Mutating an antibody Fv against a LytTR-type domain

The target is an HTH LytTR-type domain-containing protein from Halalkalibacterium halodurans, possibly just one domain of it.

Target sequence: MKIPAVDSKGNVTLIDHEDILYIVTKIEKVYIHTADEACTPVRTLKEFESLLAQYGFERLDKSNVTNIGQIKYFDRRRRVAYFDKDKKGKWVGVSRRNMQKIRDQWFY

Starting Fv: VH: QVQLVQSGAEVKKPGSSVKVSCKASGGNIGYLLYSWVRQAPGQGLEWMGGIFNGLGLRNYAQKFQGRVTITADESSAYMELSSLRSEDTAVYYCATINLFSPESDIMYWGQGTLVTVSS VL: DIQMTQSPSTLSASVGDRVTITCRASQNIRNNLAWYQQKPGKAPNLLIYKISRLHTGVPSRFSGSGSGTEFTLTISSLQPDDLATYYCQQLDFITTFGQGTKVEVK

Structure prediction before any mutation:
């Protein structure tokens, strides 16, 4: 699935859902995060939750829709999920009510 | 499947403008990205610009900036090229991608519109 | 803007030959690569998308490979119907094409 968005340089681009790590809202703006970019889409977080559910995206708190298949590590103490094993890259928060979506393999 | 039907061939004089239309029909007409691509005789394919239907997102190739205007409505896209020169003689294609869908990696093409610019 | 460079520009081959056409992108385009066949007077016809996926109705003698910046279209056994010009495409909102490869029969 290709999604139109504006990249960090202001150019309109097409994002493949396979390249999305997570989608968040910050200060009433929506951002699509890939490994190296934060892009601004033309859709709401709720619309992305519906559109991307078939591809294994789930809401991990009220402010994100996350590609579960891209999670590499979970910090239990801080309740954050990382997309790299080094824990130096991008991350998302996980609400207490969504902890059941976290897999054991991500703790190690 | 989306089908694209373009307006008919045109003969234009230098300095005038041409507006080519592209009507989308069939399939799941939803969130279409329209692209305009031209091909001069014996030459390759050249992207001119595109528009995402209904949201006003558009971009033009730098070569055509200032001479091309691309617009769209519910089921159609339009390309207007102004200040025509003889080197603008080409077949003009519209092409589309149905965004937000599993088919968004497949571009569908219209039949092409020959625009001839001559004195 | 992303530049797509095709080689060769013209290719002469015999029926039954294995034909290879290459396409190079000026930067990483991930898997956003398509191949088209075009015959005179016709719109481009999609052969392959996402590097290696055959479009519906495309004969299995066509295959695609590559990654990142370098891509290959292969025709395993050239047929007379394959005489055409072939284009690679980087698929994005701003989309760009290779210069084309004209395939002729000896």
């Amino acid at each position: 699935m290709k999604i139109p968005a504006v990249d960090s340089k202001g150019n309109v681009t097409l994002i493949d859902h396979e390249d999305i790590l997570y989608i968040v809202t910050k200060i009433e703006k929506v951002y699509i995060h890939t490994a190296d970019e934060a892009c601004t889409p033309v859709r709401t977080l709720k619309e992305f939750e519906s559109l991307l559910a078939q591809y294994g995206f789930e809401r991990l708190d009220k402010s994100n829709v996350t590609n579960i298949g891209q999670i590499k590590y979970f910090d239990r103490r801080r309740r954050v999920a990382y997309f790299d094993k080094d824990k130096k890259g991008k991350w998302v928060g996980v609400s207490r009510r969504n902890m059941q979506k976290i897999r054991d393999q991500w703790f190690y | 499947q989306v089908q694209l039907v373009q307006s008919g061939a045109e003969v234009k004089k230098p300095g005038s403008s041409v507006k080519v239309s592209c009507k989308a029909s069939g399939g799941n007409i939803g969130y279409l990205l329209y692209s305009w691509v031209r091909q001069a005789p014996g030459q390759g394919l050249e992207w001119m610009g595109g528009i995402f239907n209904g949201l006003g997102l558009r971009n033009y190739a730098q070569k055509f900036q200032g001479r091309v205007t691309i617009t769209a409505d519910e089921s159609s896209a339009y390309m207007e090229l102004s200040s025509l020169r003889s080197e603008d003689t080409a077949v003009y294609y519209c092409a589309t991608i149905n965004l937000f869908s599993p088919e968004s990696d497949i571009m569908y093409w219209g039949q092409g519109t020959l625009v001839t610019v001559s004195s | 803007d992303i530049q797509m460079t095709q080689s060769p520009s013209t290719l002469s081959a015999s029926v039954g030959d294995r034909v290879t056409i290459t396409c190079r992108a000026s930067q990483n385009i991930r898997n956003n690569l398509a191949w088209y066949q075009q015959k005179p007077g016709k719109a481009p016809n999609l052969l392959i998308y996402k590097i290696s996926r055959l479009h519906t109705g495309v004969p299995s003698r066509f295959s695609g490979s590559g990654s990142g910046t370098e891509f290959t279209l292969t025709i395993s056994s050239l047929q007379p119907d394959d005489l055409a010009t072939y284009y690679c495409q980087q698929l994005d909102f701003i989309t760009t094409f290779g210069q084309g490869t004209k395939v002729e029969v000896k």

The site centres on the strands near the target's N-terminus (Lys2 to Pro4, Val12 to Asp16). Around them lie helical Glu18, Asp19 and Leu51, and loop residues Met1, Val42, Arg43 and Tyr55.

H: and L: mark the binder's heavy and light chains, each numbered sequentially, and unprefixed residues are the target's. The structures are models, so every binding effect here is a prediction, not a measurement. The starting Fv is the first running best.

1. The H:S104E variant is predicted to bind about as strongly as the running best, which stays. In CDR-H3, H:Ser104 rests against Lys2 and hydrogen-bonds to its backbone, while glutamate makes no lasting contact. H:Asp105 trades its Lys2 salt bridge for hydrogen bonds to the Met1 and Lys2 backbone, which may compensate.

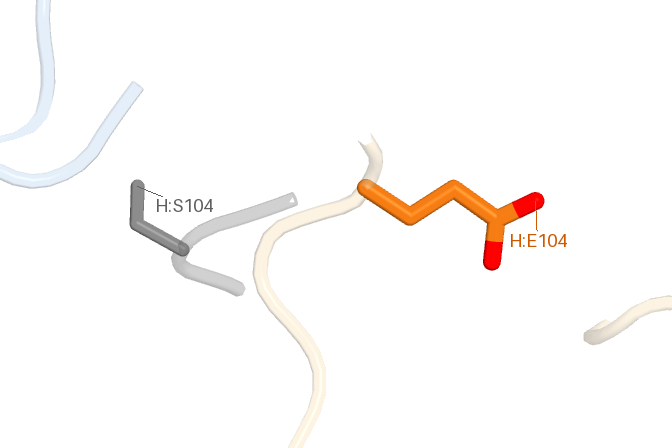
H:S104E with the old binder laid onto the new pose, old side chain gray and new orange; target residues, blue in these close-ups, are too distant to be drawn. These views use one predicted model apiece and draw its polar contacts as dashes; a bond that most other predictions lack is treated as absent in the text.

2. The L:F93Q variant keeps roughly the same predicted affinity and is not adopted. L:Phe93 in CDR-L3 lies against Val12 and Leu14. Polar glutamine seems a poorer partner for them, but the variant cannot be placed reliably, so the tie is unexplained.

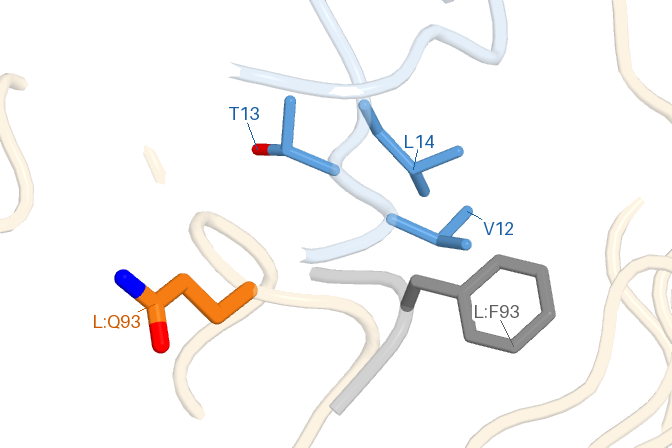
L:F93Q laid onto the earlier design's pose, with Val12, Thr13 and Leu14.

3. Relative to the running best, H:F100Y raises predicted affinity greatly and is carried forward. Either ring at this CDR-H3 position nestles against Ile3, Pro4, Arg43 and Leu51, with a backbone-to-backbone hydrogen bond to Lys2. The added hydroxyl might suit the polar surroundings of Arg43, but the unchanged contacts do not explain the gain.

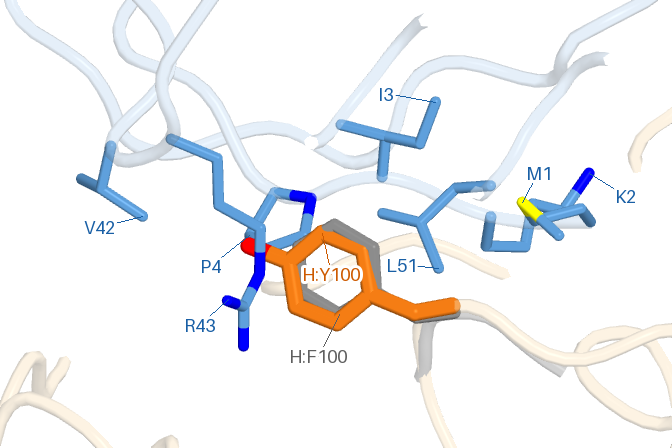
H:F100Y among Lys2, Ile3, Pro4, Arg43 and Leu51.

4. For H:Y100P + L:R30K, the predicted call is much worse, and the pair is dropped. No dependable pose emerges. Proline has neither the aromatic ring of H:Tyr100 nor a backbone NH, making it the likelier culprit. However, the CDR-L1 mutation also replaces an arginine that forms a salt bridge with Asp19, and the effects are not separated.

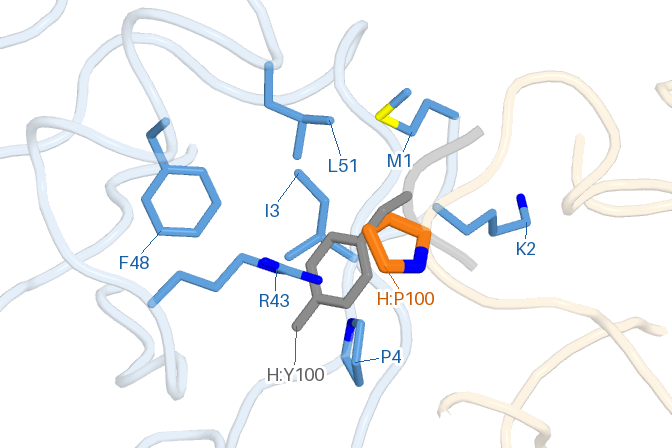
H:Y100P with Lys2, Ile3, Pro4, Arg43 and Leu51.

5. H:D105W comes out worse than the running best in the prediction and is discarded. H:Asp105 in CDR-H3 pairs with Lys2 but sits near the like-charged Asp16. Tryptophan leans on both, removing the repulsion along with the salt bridge. The bridge is apparently worth more than that relief and the new packing.

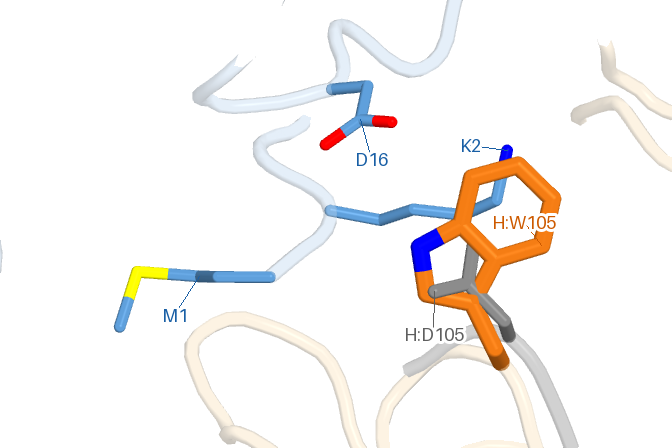
H:D105W beside Met1, Lys2 and Asp16.

6. The thing to know about H:S104Y is that it sharply weakens the modelled interaction, so serine stays. In the running best, H:Ser104 fits against Met1 and Lys2 and hydrogen-bonds to the Lys2 backbone. The tyrosine variant has no trustworthy pose. Since glutamate was tolerated earlier, the trouble may be the bulky ring more than the lost hydrogen bond.

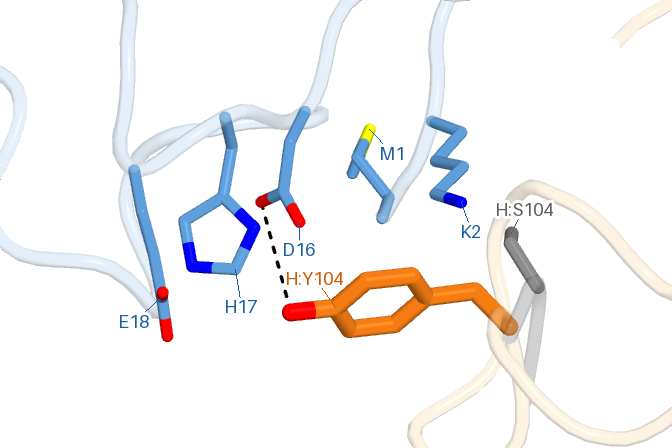
H:S104Y near Met1, Lys2, Asp16 and Glu18.

7. The H:S101Y + L:R30L + L:R53N variant is expected to bind less strongly than the running best and is set aside. Tyrosine, like H:Ser101 in CDR-H3, only grazes Met1 and Tyr55. The neutral light-chain replacements give up salt bridges from L:Arg30 to Asp19 and from L:Arg53, in CDR-L2, to Glu18. Losing positive charge opposite this acidic patch is a plausible cause, though the backbone bond to Lys2 also shifts from H:Tyr100 to H:Leu99.

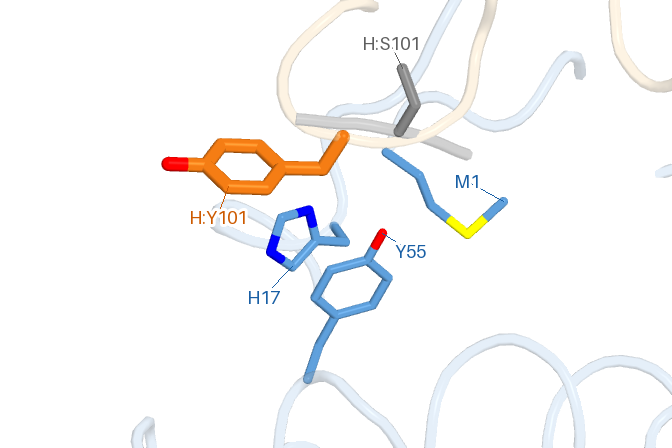
H:S101Y with the old binder laid onto the new pose, showing Met1, His17 and Tyr55.

8. The H:L55I + H:Y100H variant loses predicted affinity and is not kept. In CDR-H2, isoleucine meets Val42 just as leucine does. The smaller, more polar H:His100 touches Met1 instead of Ile3, Pro4, Arg43 and Leu51, and H:Ser104 and L:Asn32 lose their hydrogen bonds to Lys2. That points toward the histidine, without isolating it.

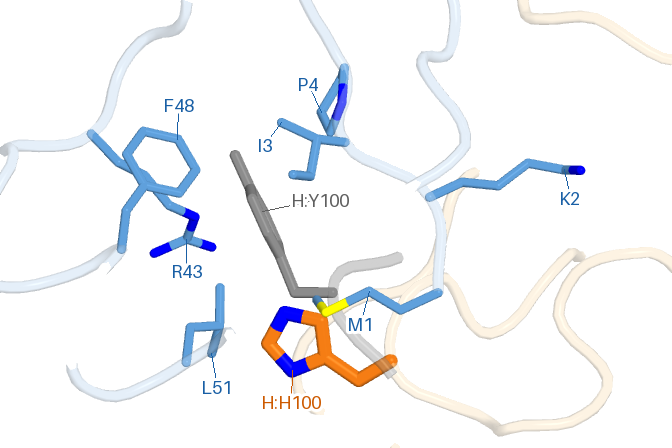
H:Y100H with Met1, Ile3, Pro4, Arg43 and Leu51.

9. Against the running best, H:L99P + H:Y100F + L:R53F lowers predicted affinity steeply, so none is retained. The pose is too uncertain to read. Proline replaces a CDR-H3 leucine that covers Pro4 and Leu14, and it could distort the loop. The other mutations undo the favorable tyrosine substitution and remove a charged partner for Glu18, so all three could contribute.

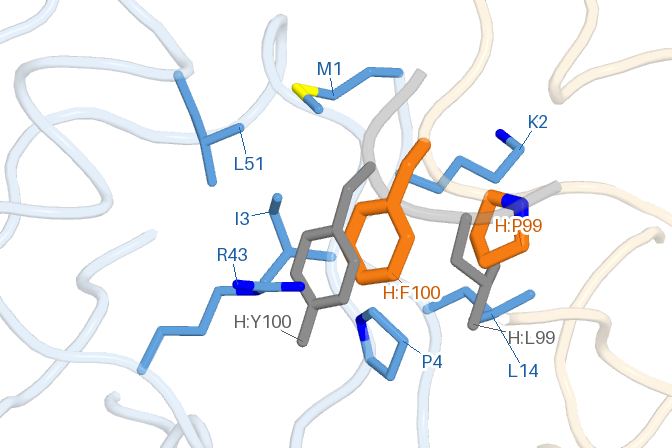
H:L99P and H:Y100F with Lys2, Pro4, Leu14, Arg43 and Leu51.

10. H:Y31N + H:L99Y + H:Y100T gets a predicted call of worse, leaving the running best unchanged. In CDR-H1, H:Tyr31 rests on Arg43, which asparagine only brushes. H:Tyr99 takes over the backbone bond to Lys2 and keeps Pro4 but leaves Leu14, while H:Thr100 reaches only Met1. A ring one position earlier does not appear to stand in for H:Tyr100.

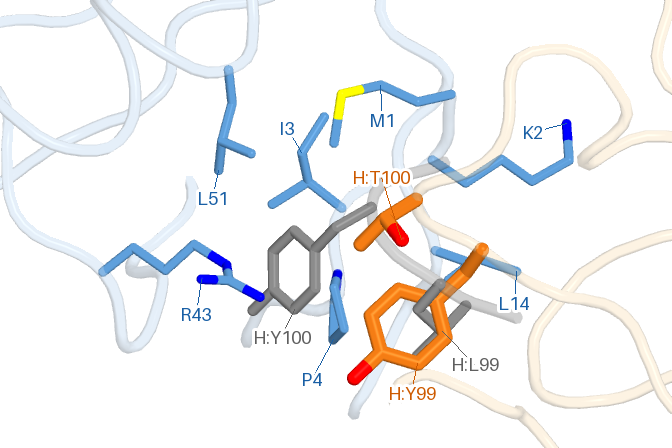
H:L99Y and H:Y100T with Met1, Lys2, Pro4, Leu14 and Arg43.

11. H:L55E + H:S101V is computed to be far better than the running best and takes its place. H:Glu55 keeps the Val42 contact and adds a salt bridge to Arg43, from which H:Tyr31 eases away. H:Val101 only skims Met1 and Lys2, and H:Leu57 gains contact with Pro4. The new charge pair is the most evident explanation, but neither mutation is tested alone.

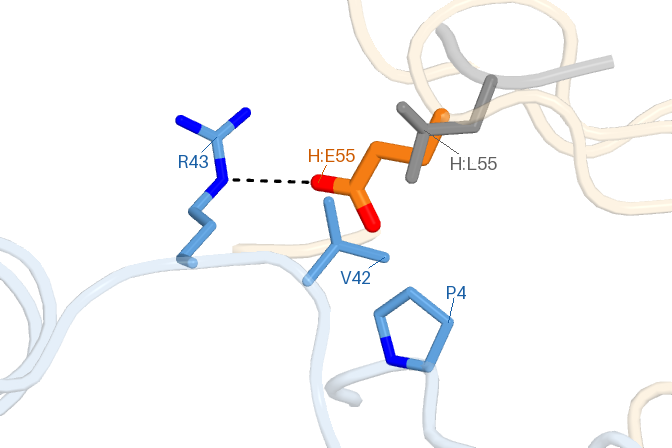
H:L55E with Pro4, Val42 and Arg43.

12. What H:V101L does is weaken the predicted interaction, so valine remains. Both side chains make only glancing contact with Met1 and Lys2, which leaves the loss unexplained. Valine's compact, beta-branched shape may suit the loop better.

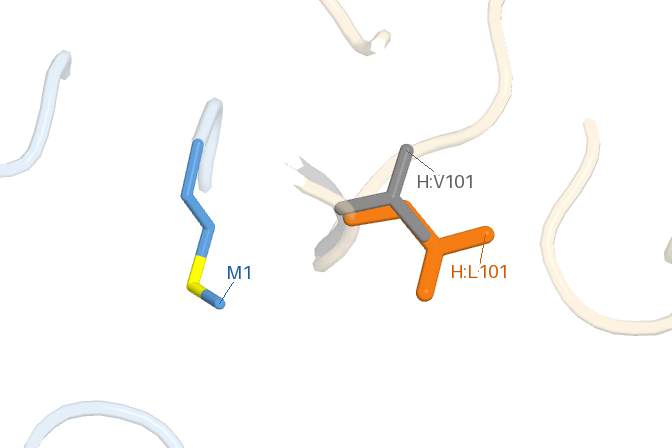
H:V101L next to Met1.

13. The H:Y31A + H:L33I + H:E55G variant should, by the model, bind less strongly than the running best, and it is dropped. Alanine gives up a faint touch on Arg43, and isoleucine preserves the CDR-H1 contact with Leu14. Glycine forfeits both Val42 and the Arg43 salt bridge, probably the main cost, although H:Leu99 and L:Phe93 also slip off Leu14.

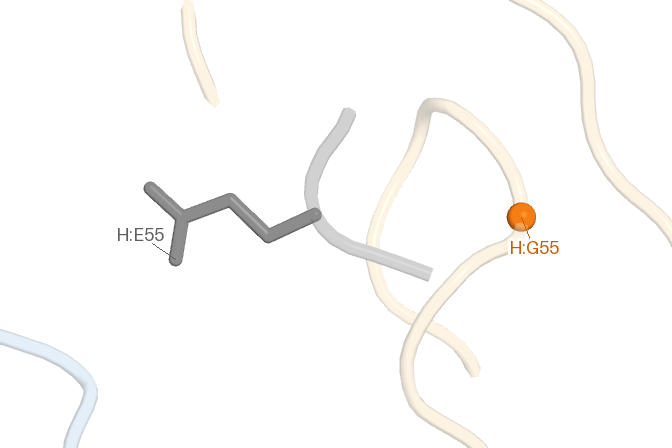
H:E55G with the old binder laid onto the new pose and no target residue near enough to draw.

14. The H:Y31L + H:R58K + L:R30K variant gains predicted affinity and becomes the running best. H:Leu31 brushes Arg43 as tyrosine did, and H:Lys58 in CDR-H2 just reaches Val12, where arginine had no stable contact. L:Lys30 stays against Asp19 without the salt bridge, so that bridge looks dispensable here. These contacts do not account for the gain or single out a mutation.

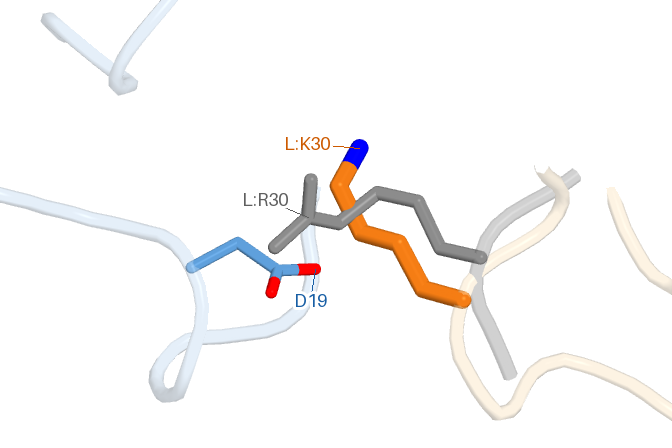
L:R30K beside Asp19.

15. Measured against the running best in the model, H:F52M lowers predicted affinity, so phenylalanine stays. Both side chains at this CDR-H2 position touch Pro4, but with methionine H:Leu57 loses Pro4 and H:Leu99 loses Leu14. The rigid ring may organize this hydrophobic cluster better than a flexible chain.

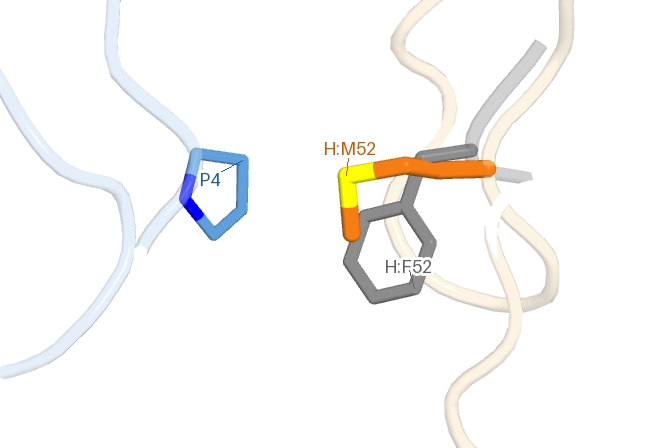
H:F52M against Pro4.

The overall best is variant 14, carrying H:Y31L + H:L55E + H:R58K + H:F100Y + H:S101V + L:R30K. It is predicted to bind far better than the start, with a confidently modelled interface.

Final Fv: VH: QVQLVQSGAEVKKPGSSVKVSCKASGGNIGLLLYSWVRQAPGQGLEWMGGIFNGEGLKNYAQKFQGRVTITADESSAYMELSSLRSEDTAVYYCATINLYVPESDIMYWGQGTLVTVSS VL: DIQMTQSPSTLSASVGDRVTITCRASQNIKNNLAWYQQKPGKAPNLLIYKISRLHTGVPSRFSGSGSGTEFTLTISSLQPDDLATYYCQQLDFITTFGQGTKVEVK

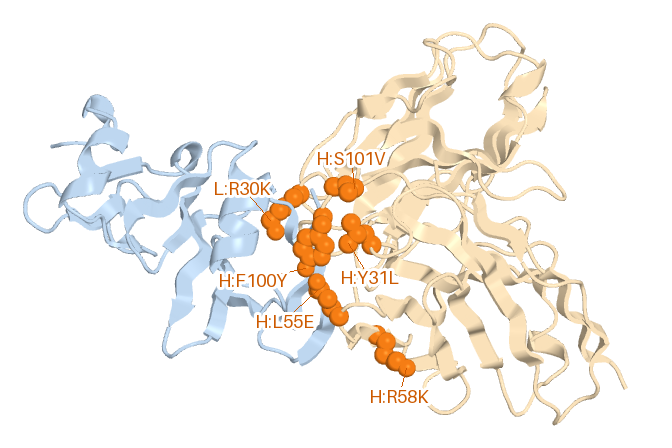
The final complex, target pale blue and binder pale orange, with side chains that differ from the start as orange spheres.

For this target, the predictions favor tyrosine at H:100, lying against Ile3, Pro4, Arg43 and Leu51 with its backbone bonded to Lys2. They favor hydrophobic cover for Pro4, Val12 and Leu14, supplied by H:Phe52, H:Leu33, H:Leu57, H:Leu99 and L:Phe93, though the last may be replaceable.

Around that core, the better models match charges: H:Asp105 with Lys2, H:Glu55 with Arg43, and basic light-chain residues such as L:Lys50 and L:Lys30 facing Asp16, Glu18 and Asp19. They also keep hydrogen bonds from H:Ser104 and L:Asn32 to Lys2, and from L:Asp92 to Thr13 and Leu14.

The predictions argue against large aromatics at H:104 or H:105, leucine in place of H:Val101, and methionine at H:52. On evidence from combined mutations only, they also disfavor proline at H:99 or H:100, histidine or threonine at H:100, glycine at H:55, and stripping positive charge from opposite the acidic patch.